Designing a Minibinder Against a PBP Domain-Containing Protein

The binder covers a short stretch of helix and the loop after it, where hydrophobic side chains lie among charged and polar ones. This surface belongs to a PBP domain-containing protein from Gammaproteobacteria. All structures and outcomes here come from computation, not from experiment.

Target sequence: MRHLAARVLLSLCLVSVLGWSGHEPASAQEPGAQDIVVIAHPDVTVRHMDRDSLRAIFAMRQRAWPDGQSAQVFVLPNDNSIHATFVKEWLSVYPHQLQLAWDRMVFSGTGQAPHRVRTQQQMLVEVASTAGSIGYIAREYLDERVQVITME

Starting binder, 92 residues: DEDSREELRRFYFDFIRVYNDDDDEEELRRLYRRLLRIIRRYRDNEDFRRLRRRLRRDFRNGDLTFDSLHDFMYELAKLLRRAREEDRRRRR

The two are predicted to dock like this:
């Protein structure tokens, strides 16, 4: 088997693997944005969203899908690394800023925060069983019960 | 219950003002007592009694942090909303 390894720094390792194919560089201990997928219940008709639309949905500023269906948003705990990576990389905000937006709606009495789930397994189960729902998981948790929404 | 909702809103601003990484034990105890006072107004409601027991247990066990207190604030906001909806239905 031949593998290609790449490193960020200049290295002799690049030279030593020139004859190899298909080996990814050693990656970070934390999940990257590419390892996270946005998932939705199969009845959600949106398949692609831009970053602004994703942010509006997850900030609870947009409460419905374009077809009028109520959007049901699920999130992982604030101390979860998948949550932190999702919010930073997909929504381009800090987790603190998103929490503050939710707090304002909840404690002013004008809205609701997203549904909280404790684990990625629970996220998958809840999105699979809740009409109009959206969430996110690491790719290794993905199965056929949900659909993937891609960012454009 | 309007008073309780407004008191929770004021509580939130106090919470944000004193929130820190250190989980300052004196501020946590003060906020715990304030939140407990709001919850105790609803002694006849089982969901409020359950919330009170959980909050007191976490405080006694040294498990209460600013972050977990924030979660209790969210649960209380939810219960207050439900209580208001129930009151509106009864007045019809």
């Amino acid at each position: 088997m031949r593998h290609l390894a790449a490193r960020v720094l200049l290295s002799l390792c690049l030279v030593s693997v020139l004859g190899w194919s298909g080996h990814e560089p050693a990656s970070a201990q934390e999940p990257g944005a590419q390892d996270i997928v946005v998932i939705a219940h199969p009845d959600v008709t949106v398949r692609h969203m831009d970053r602004d639309s994703l942010r509006a949905i997850f900030a609870m500023r947009q409460r419905a899908w374009p077809d009028g269906q109520s959007a049901q948003v699920f999130v992982l705990p604030n101390d979860n690394s998948i949550h932190a990576t999702f919010v930073k990389e997909w929504l381009s905000v800090y987790p603190h800023q998103l929490q503050l937006a939710w707090d304002r709606m909840v404690f002013s009495g004008t809205g609701q925060a997203p549904h909280r789930v404790r684990t990625q397994q629970q996220m998958l189960v809840e999105v699979a069983s809740t009409a109009g729902s959206i969430g996110y998981i690491a790719r290794e948790y993905l199965d056929e019960r949900v659909q993937v929404i891609t960012m454009e | 219950d309007e008073d309780s909702r407004e008191e929770l809103r004021r509580f939130y601003f106090d919470f944000i003002r004193v929130y820190n990484d250190d989980d300052d034990e004196e501020e946590l105890r003060r906020l715990y007592r304030r939140l407990l006072r709001i919850i105790r107004r609803y002694r006849d409601n089982e969901d409020f009694r359950r919330l009170r027991r959980r909050l007191r247990r976490d405080f006694r066990n040294g498990d209460l942090t600013f972050d977990s207190l924030h979660d209790f604030m969210y649960e209380l906001a939810k219960l207050l909303r439900r209580a208001r909806e129930e009151d509106r239905r009864r007045r019809r």

The binder initially uses Leu8 and Tyr12 on helix 1, and His70, Met73, Tyr74 and Arg81 on helix 4, to contact the target between Gln99 and Ala113. Each trial mutates the best binder so far, called the template, and is compared with it.

Binder Leu8 packs against target Phe107. What does Leu8Tyr do?

Prediction: The mutation is strongly deleterious, and no reliable binding pose emerges. The larger ring and its hydroxyl probably fit poorly where leucine sits.

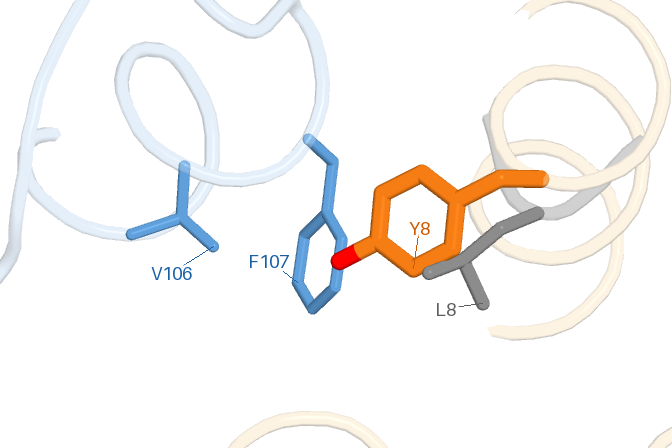
Leu8Tyr overlaid on the earlier pose near Val106 and Phe107, with the old side chain gray, the new one orange and target residues blue. These views use one predicted model apiece and draw its polar contacts as dashes; only those that persist from model to model count as bonds in the text.

Binder Arg9 grazes Phe107, while Tyr74 hydrogen-bonds to Gln99 and Asp103 and packs against Asp103, Val106, Phe107 and Ala113. How do Arg9Met and Tyr74Met fare together?

Prediction: The pair ranks far worse, with no dependable pose. Methionine cannot reproduce tyrosine's hydrogen bonds, a plausible cause, though the mutations are not tested separately.

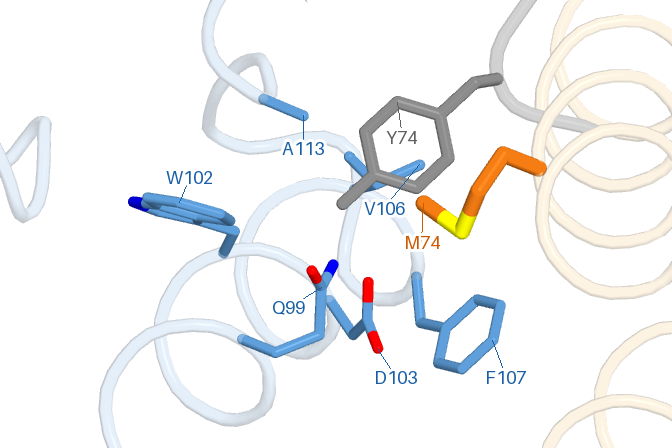
Tyr74Met with target Gln99, Asp103, Val106 and Phe107.

Neither Phe13 nor Ala83 of the binder steadily touches the target. What follows from Phe13Glu with Ala83Leu?

Prediction: The pair is beneficial and enters the template. The pose shifts and binder His70 gains packing against Asp103. Neither new residue makes steady contact, so the contacts do not reveal which is responsible.

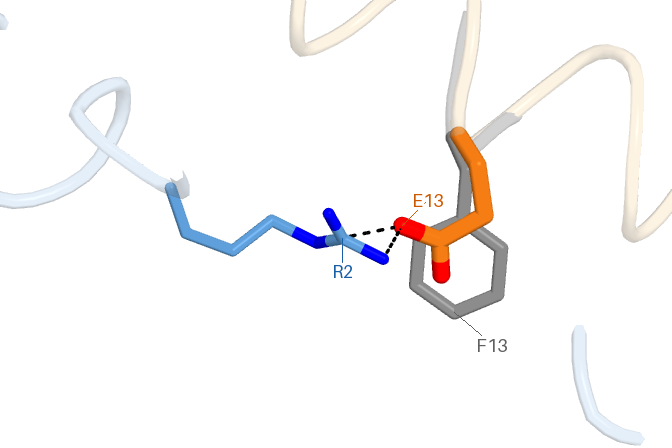
Phe13Glu, with the old binder laid onto the new pose and target Arg2 drawn.

Binder Asn20 lies in a loop without steady target contact, whereas Tyr74 reaches from Gln99 to Ala113. What about Asn20Ser with Tyr74His?

Prediction: This variant ranks much worse. In a shifted pose, His74 keeps a hydrogen bond to Asp103 and packing on Val106 and Phe107, but loses Gln99 and Ala113. Its shorter reach may be the cause, although Ser20, also without steady contact, cannot be excluded.

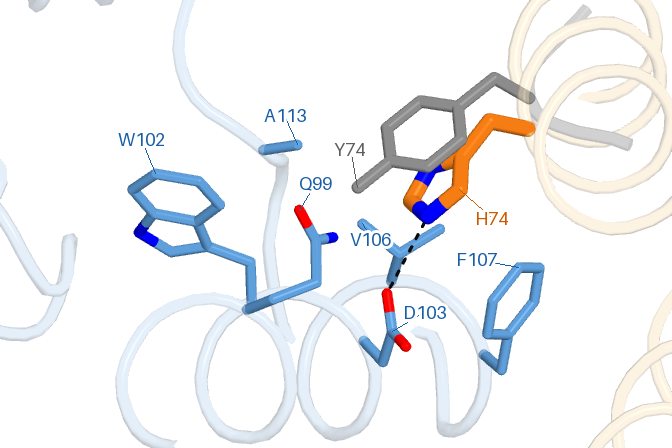
Tyr74His with target Gln99, Asp103, Val106, Phe107 and Ala113.

Binder Glu13 has no steady partner, and Arg81 rests against target Gln112. Where do Glu13Lys and Arg81His lead?

Prediction: Together they are strongly deleterious. The pose moves, His81 hydrogen-bonds to Gln112, and Lys13 finds no steady contact. The charge reversal might matter, but these contacts leave the loss unexplained.

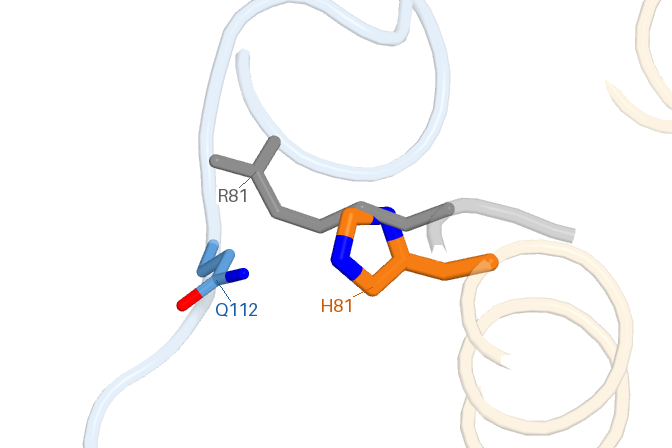
Arg81His beside target Gln112.

Binder Tyr74 combines hydrogen bonds to Gln99 and Asp103 with hydrophobic packing. How does Tyr74Arg compare?

Prediction: It ranks far worse and yields no credible pose. Arginine could in principle pair with Asp103, but presumably cannot replace the ring against Val106 and Phe107.

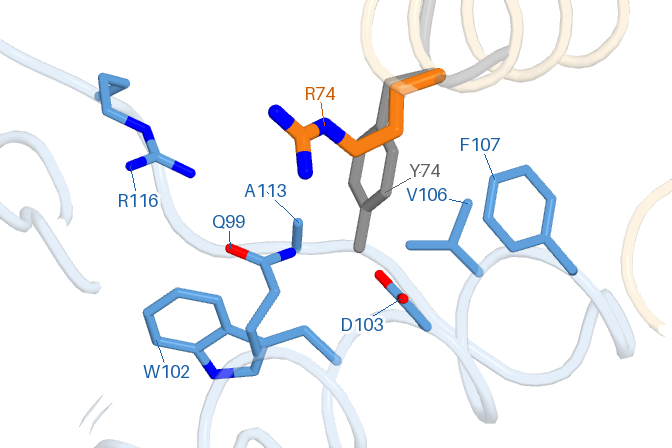
Tyr74Arg overlaid on the earlier pose, with target Asp103, Val106, Phe107 and Arg116.

Binder Arg5 brushes target Ser108 and Gly109, and Tyr74 lies against Asp103, Val106, Phe107 and Ala113. What comes of Arg5Ser with Tyr74Asn?

Prediction: The combination is severely deleterious, leaving the pose uncertain. Asparagine is likely too short and polar for tyrosine's place, though Ser5 may contribute.

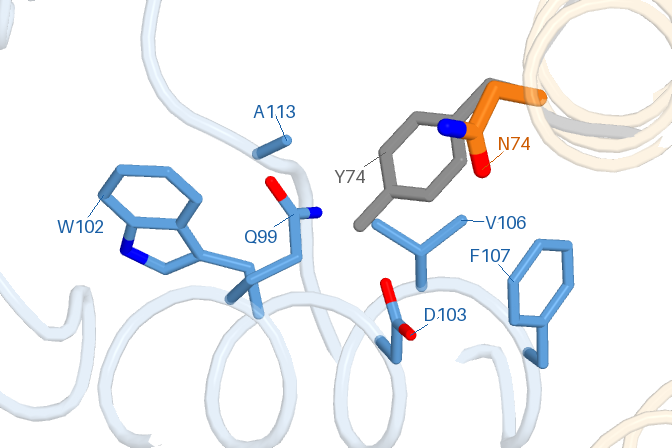
Tyr74Asn overlaid on the earlier pose, with target Asp103, Val106 and Phe107.

Binder Tyr74 hydrogen-bonds to the acidic Asp103, including its backbone. What is the effect of Tyr74Glu?

Prediction: The ranking is much worse, and no convincing complex forms. Glutamate removes the ring and probably adds repulsion from Asp103.

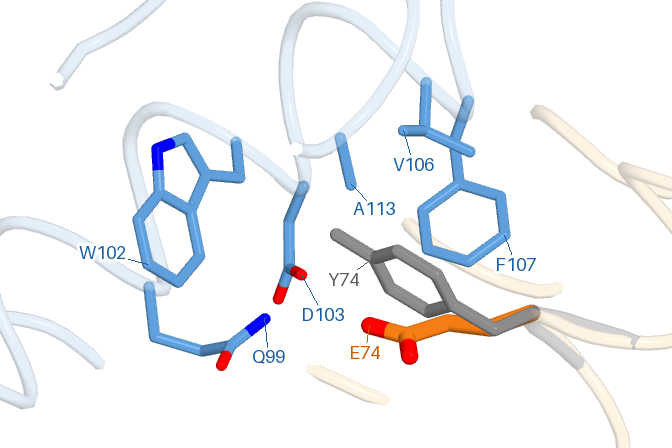
Tyr74Glu overlaid on the earlier pose, with target Gln99, Asp103 and Phe107.

Binder Arg5 makes only glancing contact with Ser108 and Gly109. What happens with Arg5Trp?

Prediction: It ranks better and is carried forward. Trp5 packs against Phe107, Ser108 and Gly109, and binder Arg84 gains a hydrogen bond to the Gly109 backbone. Binder Arg9 stops packing on Phe107, and His70 on Gln99. The broad indole ring seems to cover the end of the target helix better than flexible arginine.

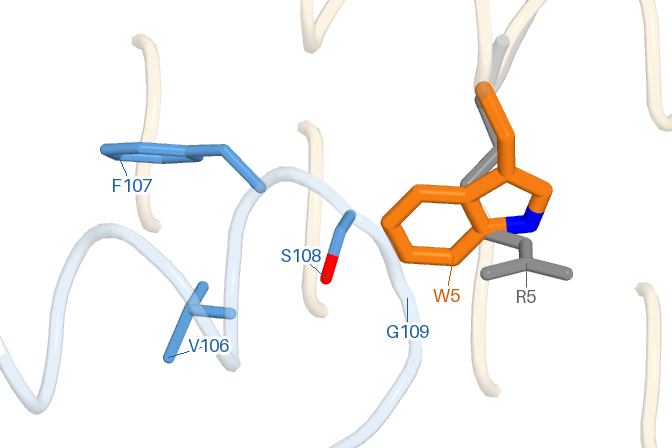
Arg5Trp with target Val106, Phe107, Ser108 and Gly109.

Binder Arg9 now packs on Ser108, while Tyr12 hydrogen-bonds to Asp103 and packs against it, Arg104 and Phe107. How does the template respond to Arg9His with Tyr12Leu?

Prediction: The effect is strongly deleterious, with no trustworthy pose. Leucine lacks both the ring and the hydroxyl, making Tyr12Leu a reasonable but unproven suspect.

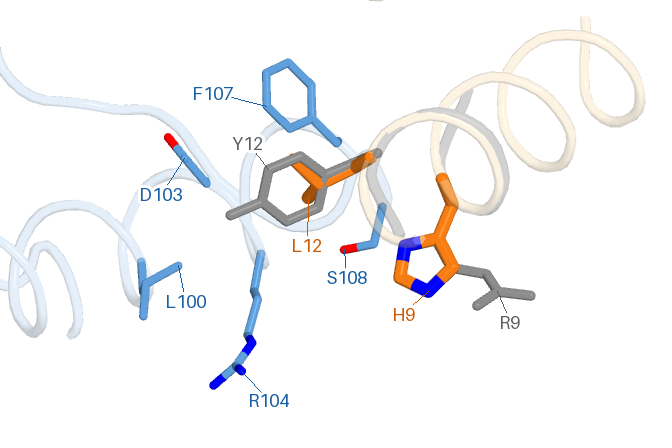
Tyr12Leu and Arg9His overlaid on the earlier pose, with target Asp103, Arg104, Phe107 and Ser108.

Binder Ser68, on helix 4, has no steady target contact. What does Ser68Thr do?

Prediction: It is neutral, and the template stays. Threonine makes no steady contact either, so its extra methyl group apparently matters little.

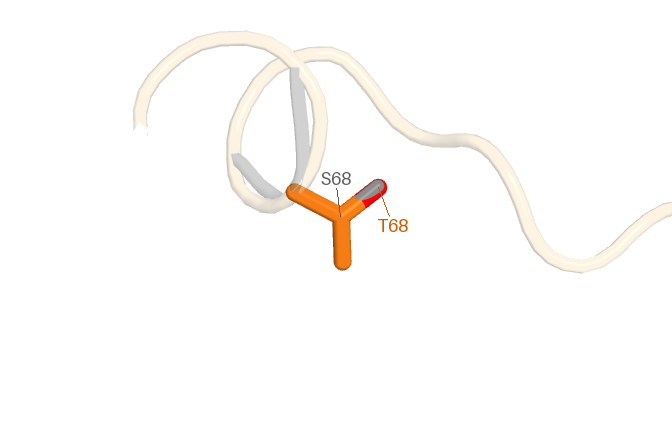
Ser68Thr, with the old binder laid onto the new pose and no target residue close enough to draw.

Binder Tyr74 still hydrogen-bonds to Gln99 and Asp103 and packs against Asp103, Val106, Phe107 and Ala113. How does Tyr74Gln rank?

Prediction: It ranks worse. The pose shifts, and Gln74 retains only packing on Phe107. An uncharged amide evidently does not supply the ring's breadth or position its hydrogen bonds equally well.

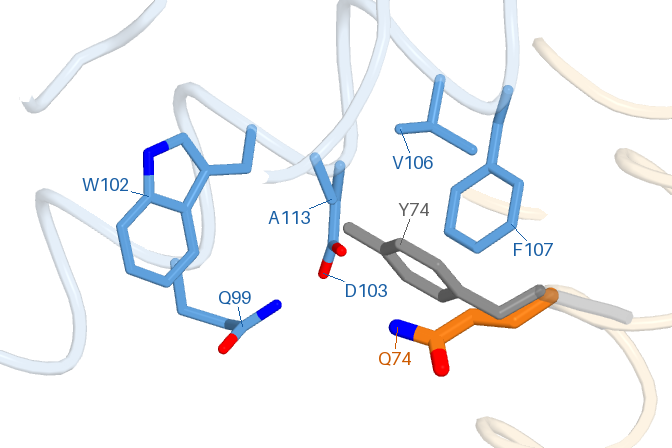
Tyr74Gln with target Gln99, Asp103, Val106, Phe107 and Ala113.

Binder Arg9 rests on target Ser108. What follows from Arg9Ala?

Prediction: The mutation is beneficial and joins the template. Ala9 keeps the Ser108 contact, and its backbone hydrogen-bonds to the backbone of Phe107. A small side chain may let the two chains approach more closely.

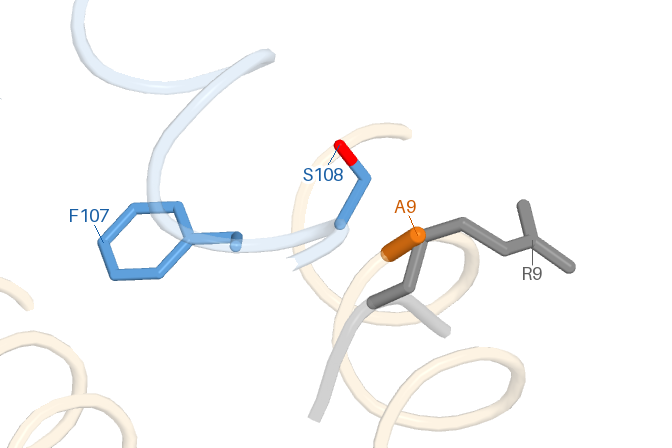
Arg9Ala beside target Phe107 and Ser108.

Binder Arg81 now only skims target Gln112. What about Arg81Gln?

Prediction: The ranking is essentially unchanged, so Arg81 stays. Gln81 lightly touches Gly109 instead, suggesting that this position contributes little in the current pose.

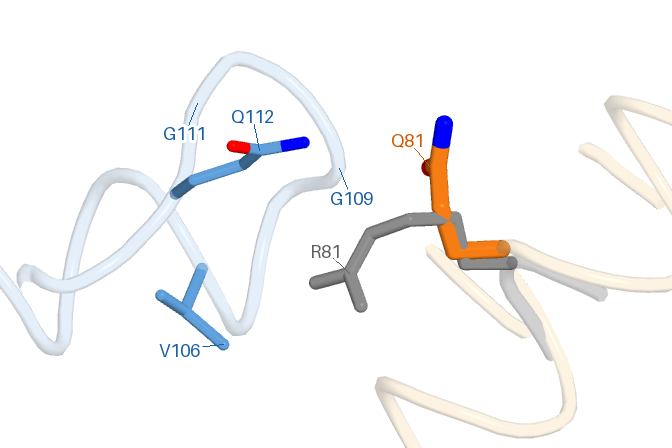
Arg81Gln with target Val106, Gly109, Gly111 and Gln112.

Binder Leu8 continues to pack on Phe107. What is the effect of Leu8Arg?

Prediction: It is severely deleterious, and no reliable pose is found. As with tyrosine, a longer, more polar side chain seems ill suited to this hydrophobic contact.

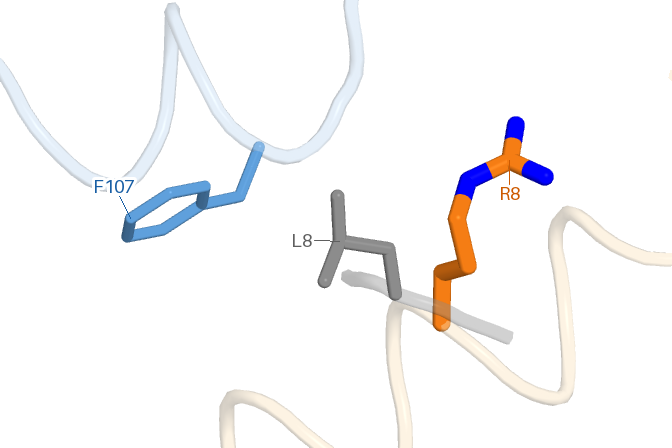
Leu8Arg overlaid on the earlier pose beside target Phe107.

Binder Asn45 sits in a loop with no steady target contact. How does Asn45Asp fare?

Prediction: The change is neutral and is not kept. Asp45 also lacks a target partner, which probably explains why its charge makes little difference.

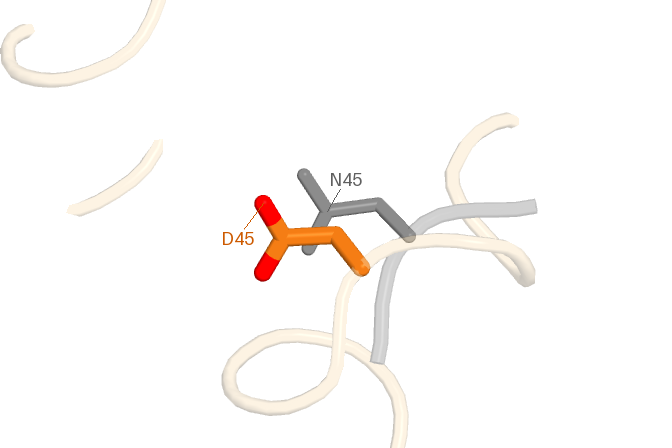
Asn45Asp, with no target residue near enough to draw.

Binder Glu13 by now forms a salt bridge with target Arg104, while Tyr74 hydrogen-bonds to Asp103 and packs against it, Val106, Phe107 and Ala113. What do Glu13Leu and Tyr74Lys do together?

Prediction: They rank far worse, without a dependable pose. Losing either the salt bridge or the aromatic ring could account for this.

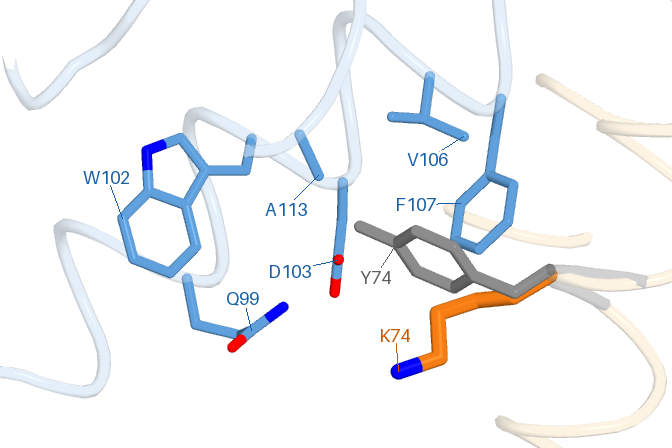
Tyr74Lys overlaid on the earlier pose, with target Asp103, Val106, Phe107 and Ala113.

The best design carries Arg5Trp, Arg9Ala, Phe13Glu and Ala83Leu. It ranks far better than the start, and its interface is predicted with confidence.

Final binder: DEDSWEELARFYEDFIRVYNDDDDEEELRRLYRRLLRIIRRYRDNEDFRRLRRRLRRDFRNGDLTFDSLHDFMYELAKLLRRLREEDRRRRR

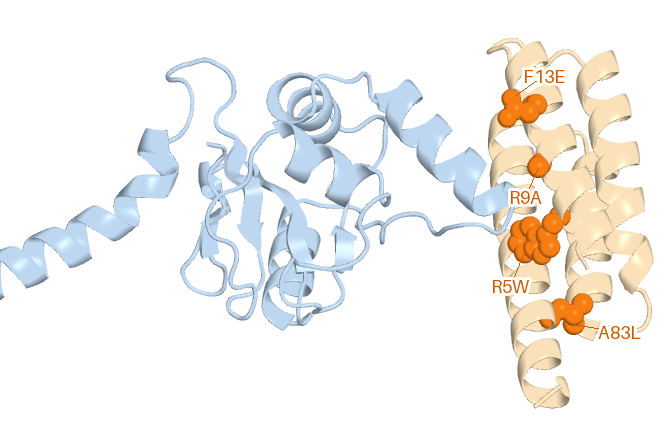
The final complex, with the target pale blue, the binder pale orange and the mutated side chains as orange spheres.

What does this target want from a binder? The predictions favor enclosing target Phe107, here with binder Trp5, Leu8, Tyr12, His70, Met73, Tyr74 and Ala77. They favor a broad aromatic at position 5, leucine at 8 and a small residue at 9, whose backbone meets that of Phe107. Target Asp103 takes hydrogen bonds from binder Tyr12, His70 and Tyr74. Around this core, binder Glu13 pairs with Arg104, Ile16 packs on Leu100 and Arg84 bonds to the Gly109 backbone, although these roles are not tested individually.

The predictions argue against longer, more polar residues at binder position 8 and against giving up Tyr74, whose ring and hydroxyl appear to serve both the hydrophobic and the polar parts of this surface. Every variant lacking it ranks worse, including the single changes to arginine, glutamate and glutamine. Keeping Tyr12 and Glu13 is also favored, on evidence from paired mutations only, while the single changes at 45, 68 and 81 offer no predicted gain.